Student: The target is a uracil-DNA glycosylase-like domain-containing protein from Burkholderiales.

Target sequence: MPAFYHRHCKDCPYNSGAHLPKEDRQIRNAPLSMEDNGAAVLLIFQAPGVEEWRQGRPVISRKPHSAGSRMAAAFKLAGQCRKHYNITNTVQCFPGKRAQQGNAQPRDNAPSAKARCHCSNWLLEDIQSFNFERIVVFGAAARKTIVGLGLHNDARFCFVRHPTAGISIECLAEAIRLR

Starting minibinder: DDDDESDEDERRRFRKMEKSALEHLATKIAELRRRLAEGGGPDAERDRERLARVEAMYASTLARLNQ

A model of the two together, with the target as the first chain:
Amino acid sequence: MPAFYHRHCKDCPYNSGAHLPKEDRQIRNAPLSMEDNGAAVLLIFQAPGVEEWRQGRPVISRKPHSAGSRMAAAFKLAGQCRKHYNITNTVQCFPGKRAQQGNAQPRDNAPSAKARCHCSNWLLEDIQSFNFERIVVFGAAARKTIVGLGLHNDARFCFVRHPTAGISIECLAEAIRLR
Amino acid sequence: DDDDESDEDERRRFRKMEKSALEHLATKIAELRRRLAEGGGPDAERDRERLARVEAMYASTLARLNQ
């Protein structure tokens, strides 16, 4: 069964896709677990977008200016590839899209505070799954989750702006650079 | 309350959920201890290391809850 039928998912607002329109519920019926490459560095993002939801992989969108495309550039600039990292999200389900505003493309919703709280049990499992040397946290919603869990004073945690929040590729690359 | 930006409200929300986090961690601890008691198998060293990490996380979460 998908993880969101677990007792910890029972009261989560994203359980069974109840928050999504029908077409988005039909794309995928399982949460996105951590992409586990056996790496010593963990990257934590906020939530899957629609492309991540469709493909079942975190941070994979190739749309221009997306978090996925910007991280791909950052990996390349850092001299690394995504296989050098474990990659997860603070929530494992797609939060949905914002309502269309004018001619602008609708943007993915940030994960709700309730979803972050309920899904944090799975985030804790990811964090303890390996002896990570460094954990890089991207974006305000992810930072708030780590602060809420009381983990923000652990020296392994580094906090970085979300890849789409006006941060340069150079800064992203420096945040993830291995030795 | 989903879009509230107050860090104080966020911390209060998560403190209410810390009992759930302790339950989740306790379940994982019991699972790892059971596996190791059954001889551990080929992953025994990894499981012992994971158990130590989960126990440490449990202890720190419990300490925060008791403040």

However plausible they seem, the structures and binding effects discussed here are all computed, not measured.

What does the binder mutation E5V do?

Tutor: E5 is in helix 1, and its contacts are unknown because the starting design has no reliable placement on the target. Predicted binding is essentially unchanged. The valine variant is no easier to place, so the start remains our baseline, the design to beat.

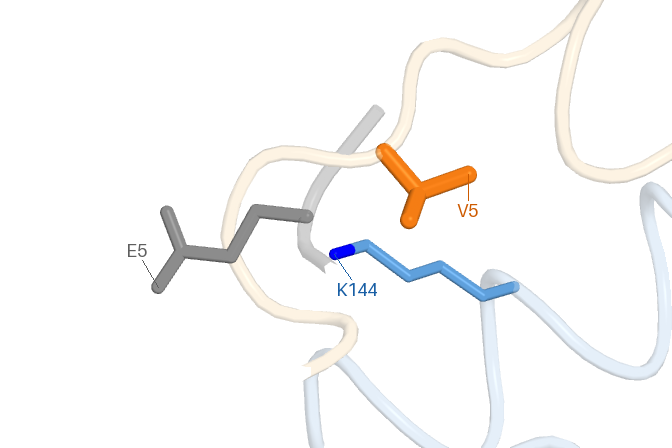
E5V near target K144, with the old side chain in gray, the new one in orange and the target residue in blue. In every panel, a dashed line is a polar contact in that particular model; the text follows the consensus of the predictions, so the two can differ.

Student: What about E10R together with H24F?

Tutor: Both sit in helix 1, with no partners we can assign. The variant scores below the baseline and is dropped. Its position is uncertain too, so contacts cannot tell us whether the charge reversal or the new ring is responsible.

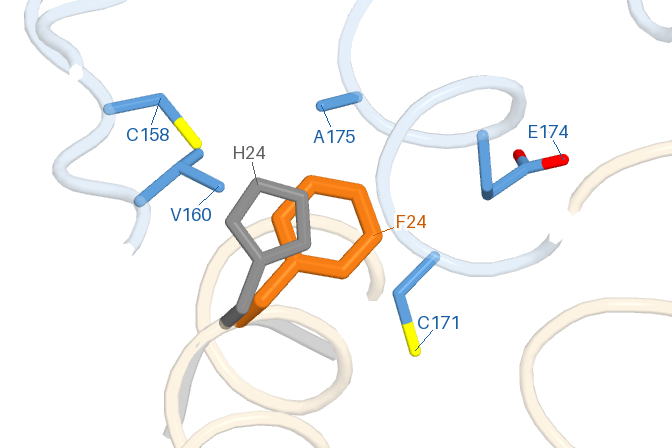
H24F, with the old binder laid onto the new pose, near target C158, V160, C171, E174 and A175.

Student: And reversing a charge with R13E?

Tutor: What this helix 1 arginine touches is unclear. Glutamate leaves predicted binding about where it is, and the baseline stays. Neither charge at this position gives the binder a definite site.

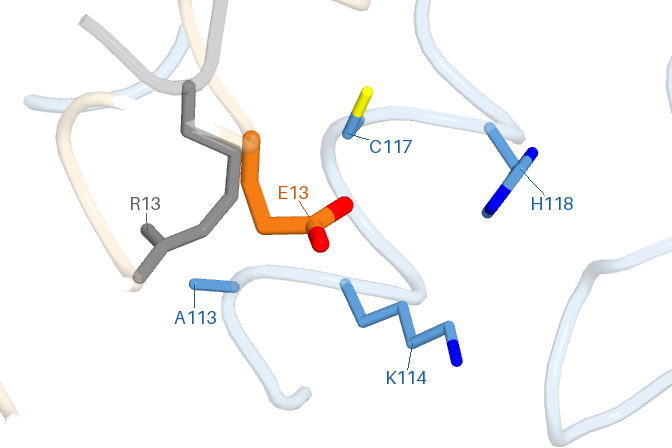
R13E beside target A113, K114, C117 and H118.

Student: How do F14D and A21T fare as a pair?

Tutor: These helix 1 residues also lack trustworthy contacts. The pair is predicted to diminish binding, so it is set aside. Both mutations make nonpolar positions more polar, which may matter, but there is no dependable structure to support that.

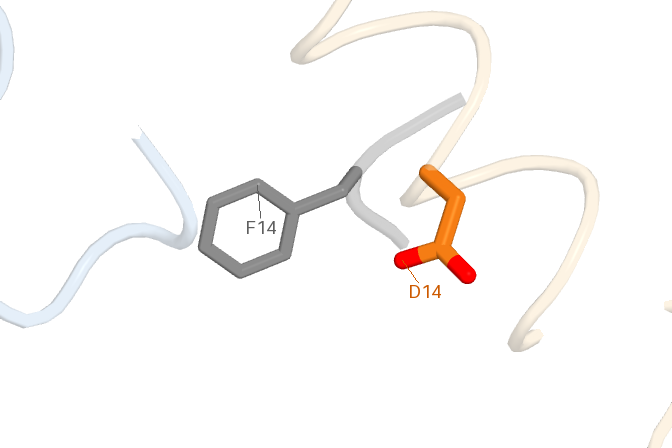
F14D, with the old binder laid onto the new pose and no target residue close enough to draw.

Student: Suppose E5V is combined with A21L?

Tutor: Neither original residue has an established partner, and the variant scores about level with the baseline. Two more hydrophobic side chains on helix 1 still leave the docking unresolved, and neither is kept.

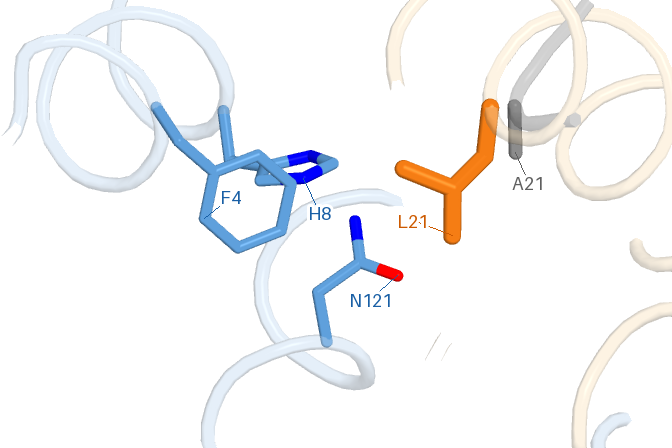
A21L, with the old binder laid onto the new pose, near target F4, H8 and N121.

Student: And A21L alone?

Tutor: The alanine's surroundings are still unknown, and again there is no appreciable predicted change. Extra bulk here seems insufficient to settle the binder, so we continue from the starting sequence.

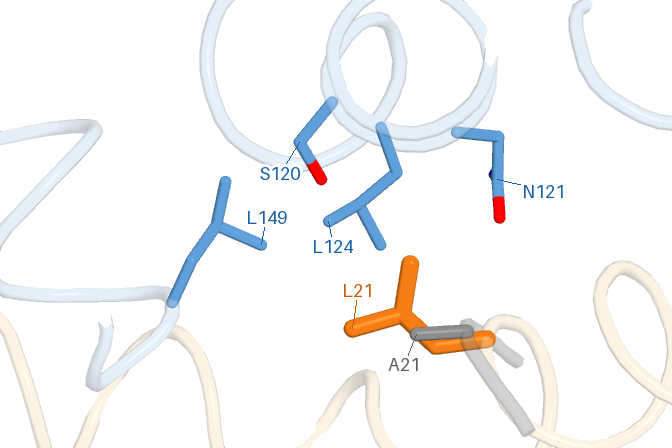
A21L among target S120, N121, L124 and L149.

Student: What happens with R13M?

Tutor: This replaces the same arginine as before, whose contacts are undefined. The result is a large predicted gain, and the variant becomes the baseline. The binder now has a credible placement, with M13 just grazing A113 and C117 on a target helix.

Such light contact hardly explains so large an effect. Since glutamate makes no difference here, losing the positive charge is probably not enough. A flexible, uncharged side chain may simply suit this small nonpolar patch better than either charge does.

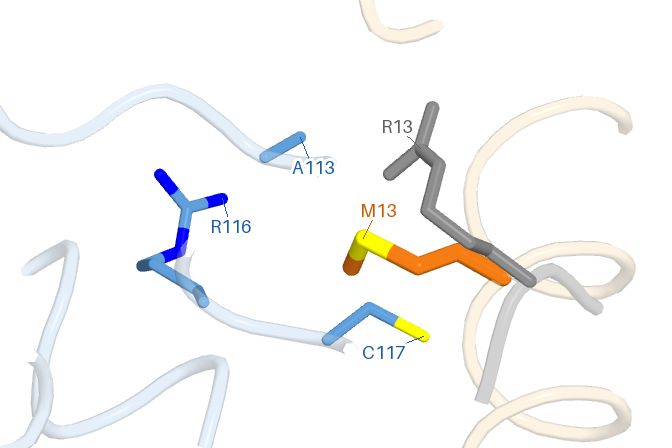
R13M next to target A113, R116 and C117.

Student: From there, what do M13E and M17Q do?

Tutor: M13 brushes target A113 and C117, while M17, a turn along helix 1, rests against target C117 and G148. Predicted binding is sharply reduced, so both methionines stay. The variant loses its defined placement, plausibly because polar side chains are costly to bury against that surface. This agrees with the earlier glutamate at position 13, but the share due to M17Q is not isolated.

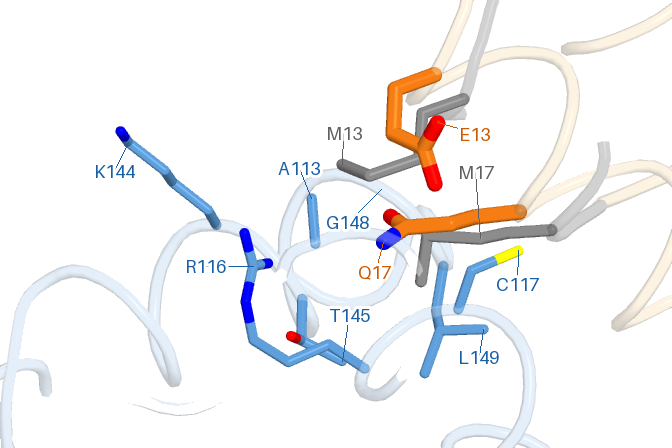
M13E and M17Q with target residues including A113, R116, C117, T145 and G148.

Student: How about A21V with H24T?

Tutor: On helix 1, A21 lightly contacts target N121, L124 and L149. H24 hydrogen-bonds to target H8 and E125, and lies against that histidine and target N121. The pair brings a predicted loss and is discarded. The binder can no longer be placed reliably. Threonine may be too short to replace the histidine's bonds, and both new residues are beta-branched, which helices tend to disfavor. Either mutation could be responsible.

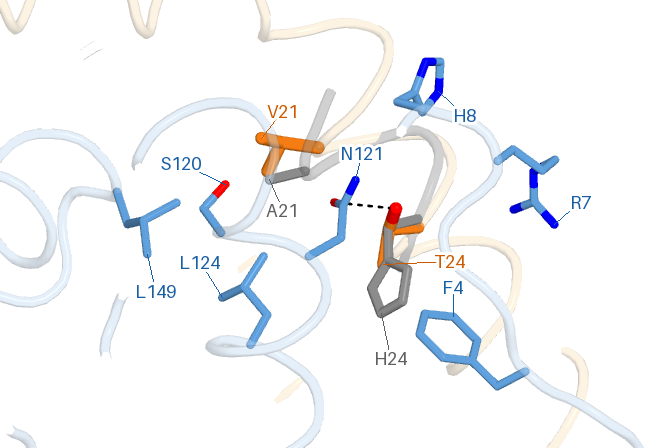
A21V and H24T with target residues including H8, N121, L124 and L149.

Student: What do you expect from D2E and R64A?

Tutor: D2, at the start of helix 1, has no lasting contact with the target. R64, in helix 2, hydrogen-bonds to the backbone of target L149 and leans on G150. This variant scores above the baseline and replaces it.

E2 finds no steady partner, and A64 only skims target G150. Elsewhere, binder T61 gains a hydrogen bond to the target's L149 backbone, M17 meets target S120 and H24 presses against target E125, while R50 leaves target S129. Removing the long arginine may let helix 2 settle differently, though a contribution from D2E cannot be excluded.

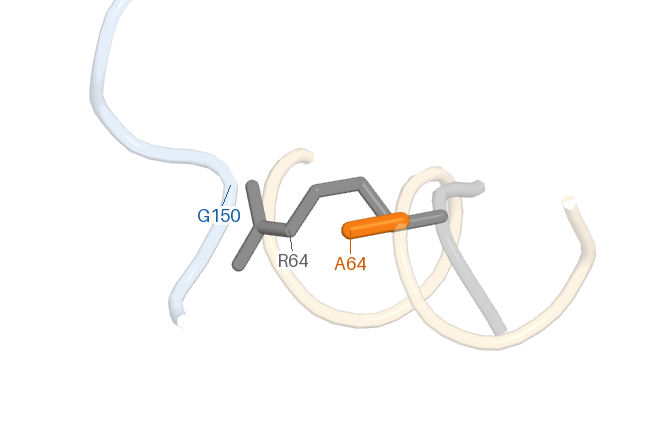
R64A near target G150, with the old binder laid onto the new pose.

Student: And T27Q plus R50T?

Tutor: T27 in helix 1 makes glancing contact with target R7, and R50 in helix 2 lies against target Q128. Together the mutations are predicted to diminish binding greatly, and neither is retained. No convincing arrangement of the complex remains. A short threonine may fail to reach Q128, or the longer glutamine may fit poorly near target R7; this variant cannot separate the two.

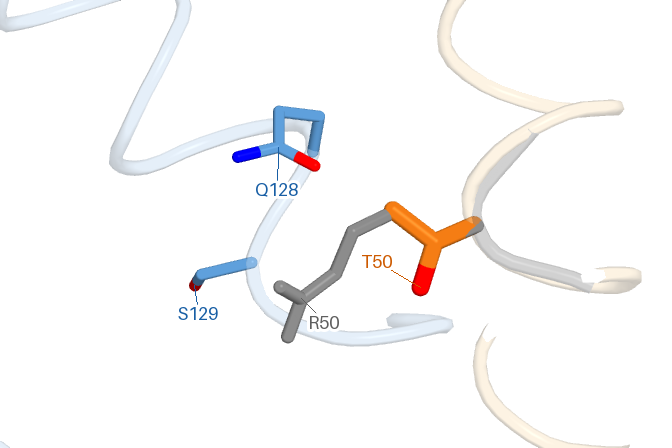
R50T near target Q128 and S129, with the variant laid onto the earlier design's pose.

Student: What is the effect of T61V?

Tutor: T61, in helix 2, both nestles against target L149 and hydrogen-bonds to its backbone. Predicted binding is practically unchanged, so threonine stays. Valine has a similar shape but no hydroxyl, and keeps only a faint contact with L149. That suggests the hydrogen bond adds little net benefit, perhaps because water serves the same groups nearly as well.

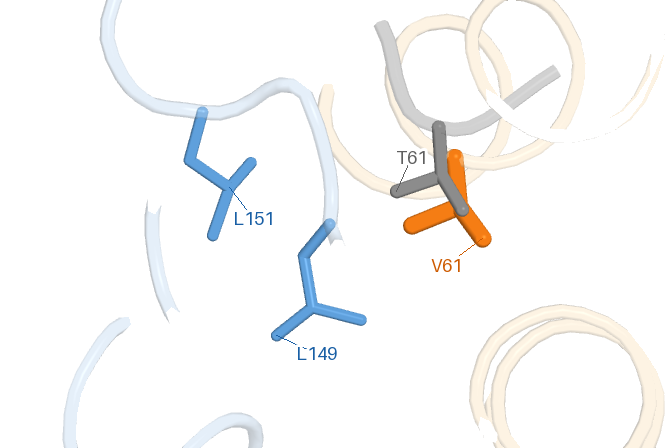
T61V beside target L149 and L151.

Student: How does the variant with S20M and A63R compare?

Tutor: S20 in helix 1 hydrogen-bonds to target N121, whereas A63 in helix 2 has no consistent partner. Predicted binding is improved, and both mutations enter the baseline.

M20 now lies across target C117 and H118, while R63 makes no stable contact. Binder H24 gains a hydrogen bond to target N121, S60 gains one to the target's G150 backbone, and K28 meets target Q128. In exchange, M17 loses its packing with target S120, as L25 and M57 do with target L124. Methionine extending the nonpolar cover around C117 is the likelier explanation, but it is not tested alone.

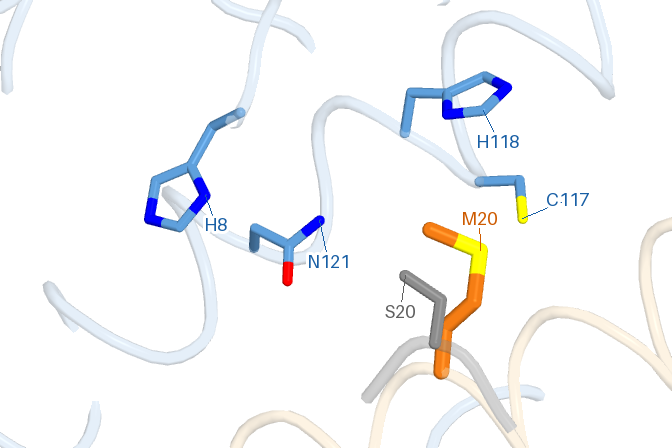
S20M among target H8, C117, H118 and N121.

Student: What about the charge reversal E18R?

Tutor: E18, in helix 1, only just reaches target G148. The mutation is predicted to boost binding and is carried forward. R18 donates a hydrogen bond to the backbone of G148, which probably helps, since a carbonyl oxygen suits arginine and offers nothing to a negatively charged glutamate.

Other contacts shift as well. Binder M17 trades target G148 for S120, H24 rests on target H8 again but loses its bond to N121, L25 returns to target L124, and K28 leaves target Q128.

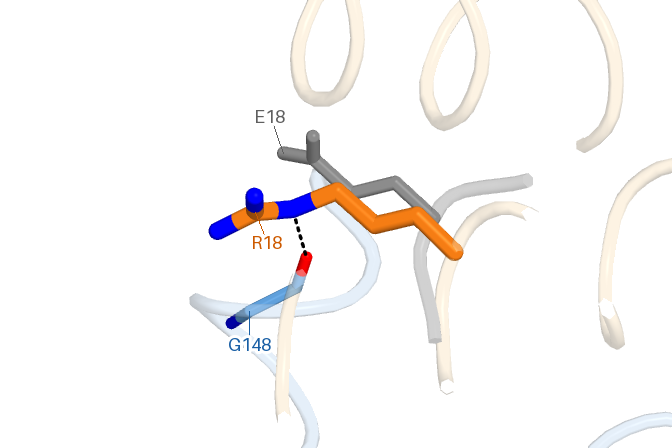
E18R next to target G148.

Student: And a reversal the other way, R53D?

Tutor: R53, in helix 2, hydrogen-bonds to the backbone of target Q128 and stretches along the target's loop residues F130 and N131. The variant scores far below the baseline, so arginine remains.

D53 forms a salt bridge with target R156 but also sits near the negative charge of target D154. Binder E49 gains a hydrogen bond to target N131, while M17 exchanges target R116 and T145 for G148, and M20 loses target C117. The new interactions apparently cannot make up for the arginine's reach and backbone bond, and repulsion may add to the cost.

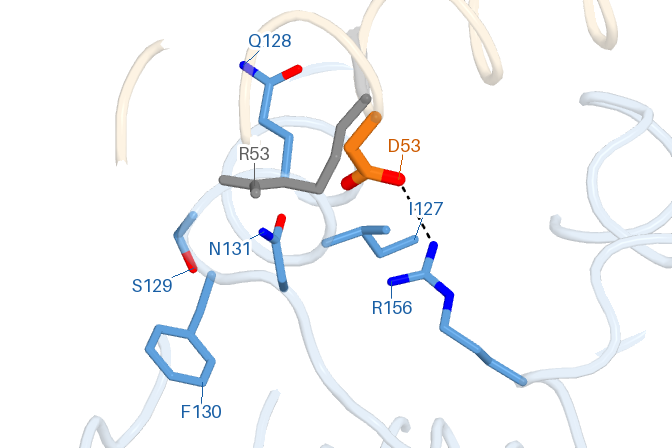
R53D with target I127, Q128, S129, F130, N131 and R156.

Student: What if the mutations are F14Y and R53K?

Tutor: F14 in helix 1 sits against target K144 and G148, and R53 holds target Q128, F130 and N131 as before. There is a large predicted loss, and the baseline stands.

Y14 contacts target V147 and G148. K53 keeps target N131 but lacks the backbone bond and lies near the positive R156. Binder E10 also loses its salt bridge to target K144, and M13 and M17 both come away from target R116. Both replacements for R53 lose the same bond, suggesting that its guanidinium group matters beyond charge. Still, the added hydroxyl of tyrosine could be disturbing helix 1.

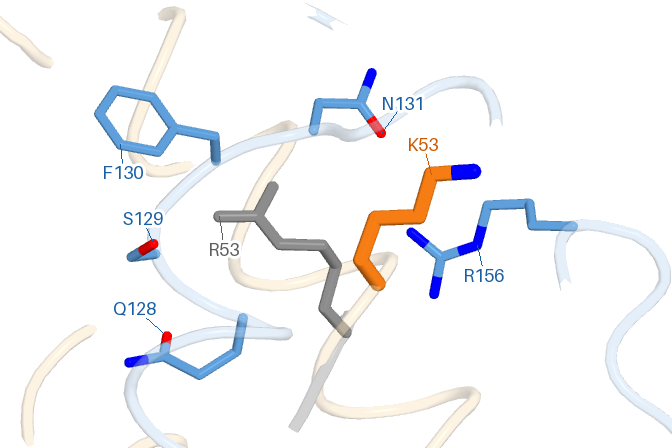
R53K with target Q128, S129, F130, N131 and R156.

Student: What does S60A do?

Tutor: In the current baseline, S60 in helix 2 is only in light contact with target L149, G150 and L151. The variant scores about the same and is not adopted. Alanine brushes the same residues, although binder M17 loses its packing against target R116. The serine hydroxyl appears dispensable.

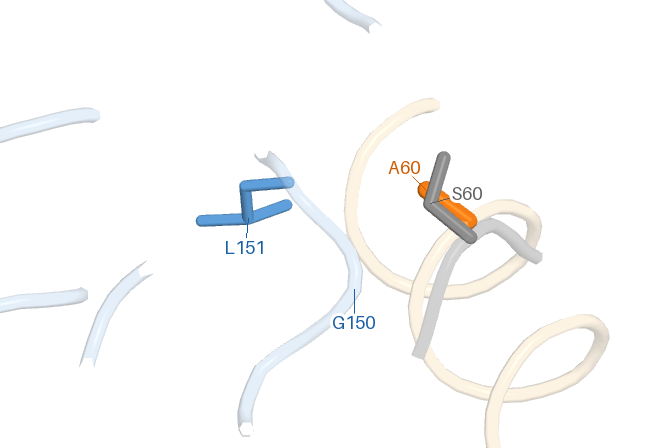
S60A beside target G150 and L151.

Student: Which design comes out best overall?

Tutor: The baseline reached with E18R, which also carries D2E, R13M, S20M, A63R and R64A. It scores far above the start, and its interface is predicted with confidence.

Its sequence is: DEDDESDEDERRMFRKMRKMALEHLATKIAELRRRLAEGGGPDAERDRERLARVEAMYASTLRALNQ

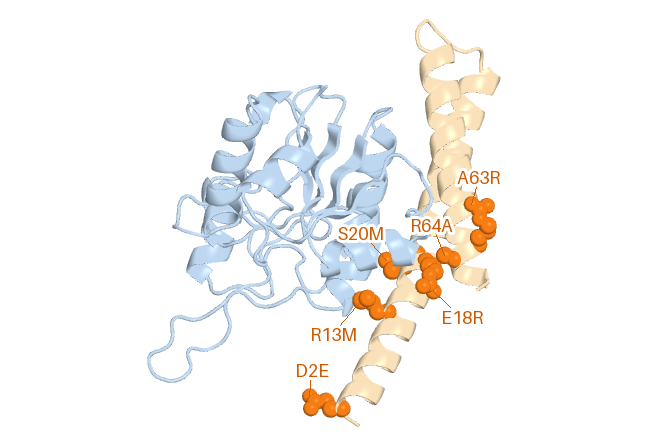
The whole final complex, with the target in pale blue, the binder in pale orange and side chains that differ from the start as orange spheres.

Student: So what does this target want from a binder?

Tutor: The predictions favor a nonpolar stripe on helix 1, with methionines at 13, 17 and 20 gathered around target C117, and F14 against target K144 and G148. The evidence is cleanest for M13, since the others change only in pairs. Polar contacts border the stripe. R18 donates a hydrogen bond to the target's G148 backbone and gives a predicted gain by itself. In the modelled complex, E10 pairs with target K144, while H24 and K28 engage target E125.

On helix 2, they favor arginine at 53, reaching the target's Q128 backbone and the loop beyond. R50 and V54 rest on target Q128, and the hydrophobic M57 covers target L124, I127 and L151, sharing L124 with L25 from helix 1. Positions 25, 54 and 57 are never varied, so their roles rest on the structure alone. Positions 60 and 61 tolerate losing their hydroxyls, and 64 does not need arginine.

The predictions argue against glutamate or arginine at 13 and aspartate at 53. With less certainty, because the mutations come in pairs, they also discourage lysine at 53, polar replacements for F14 or M17, and giving up H24 or R50.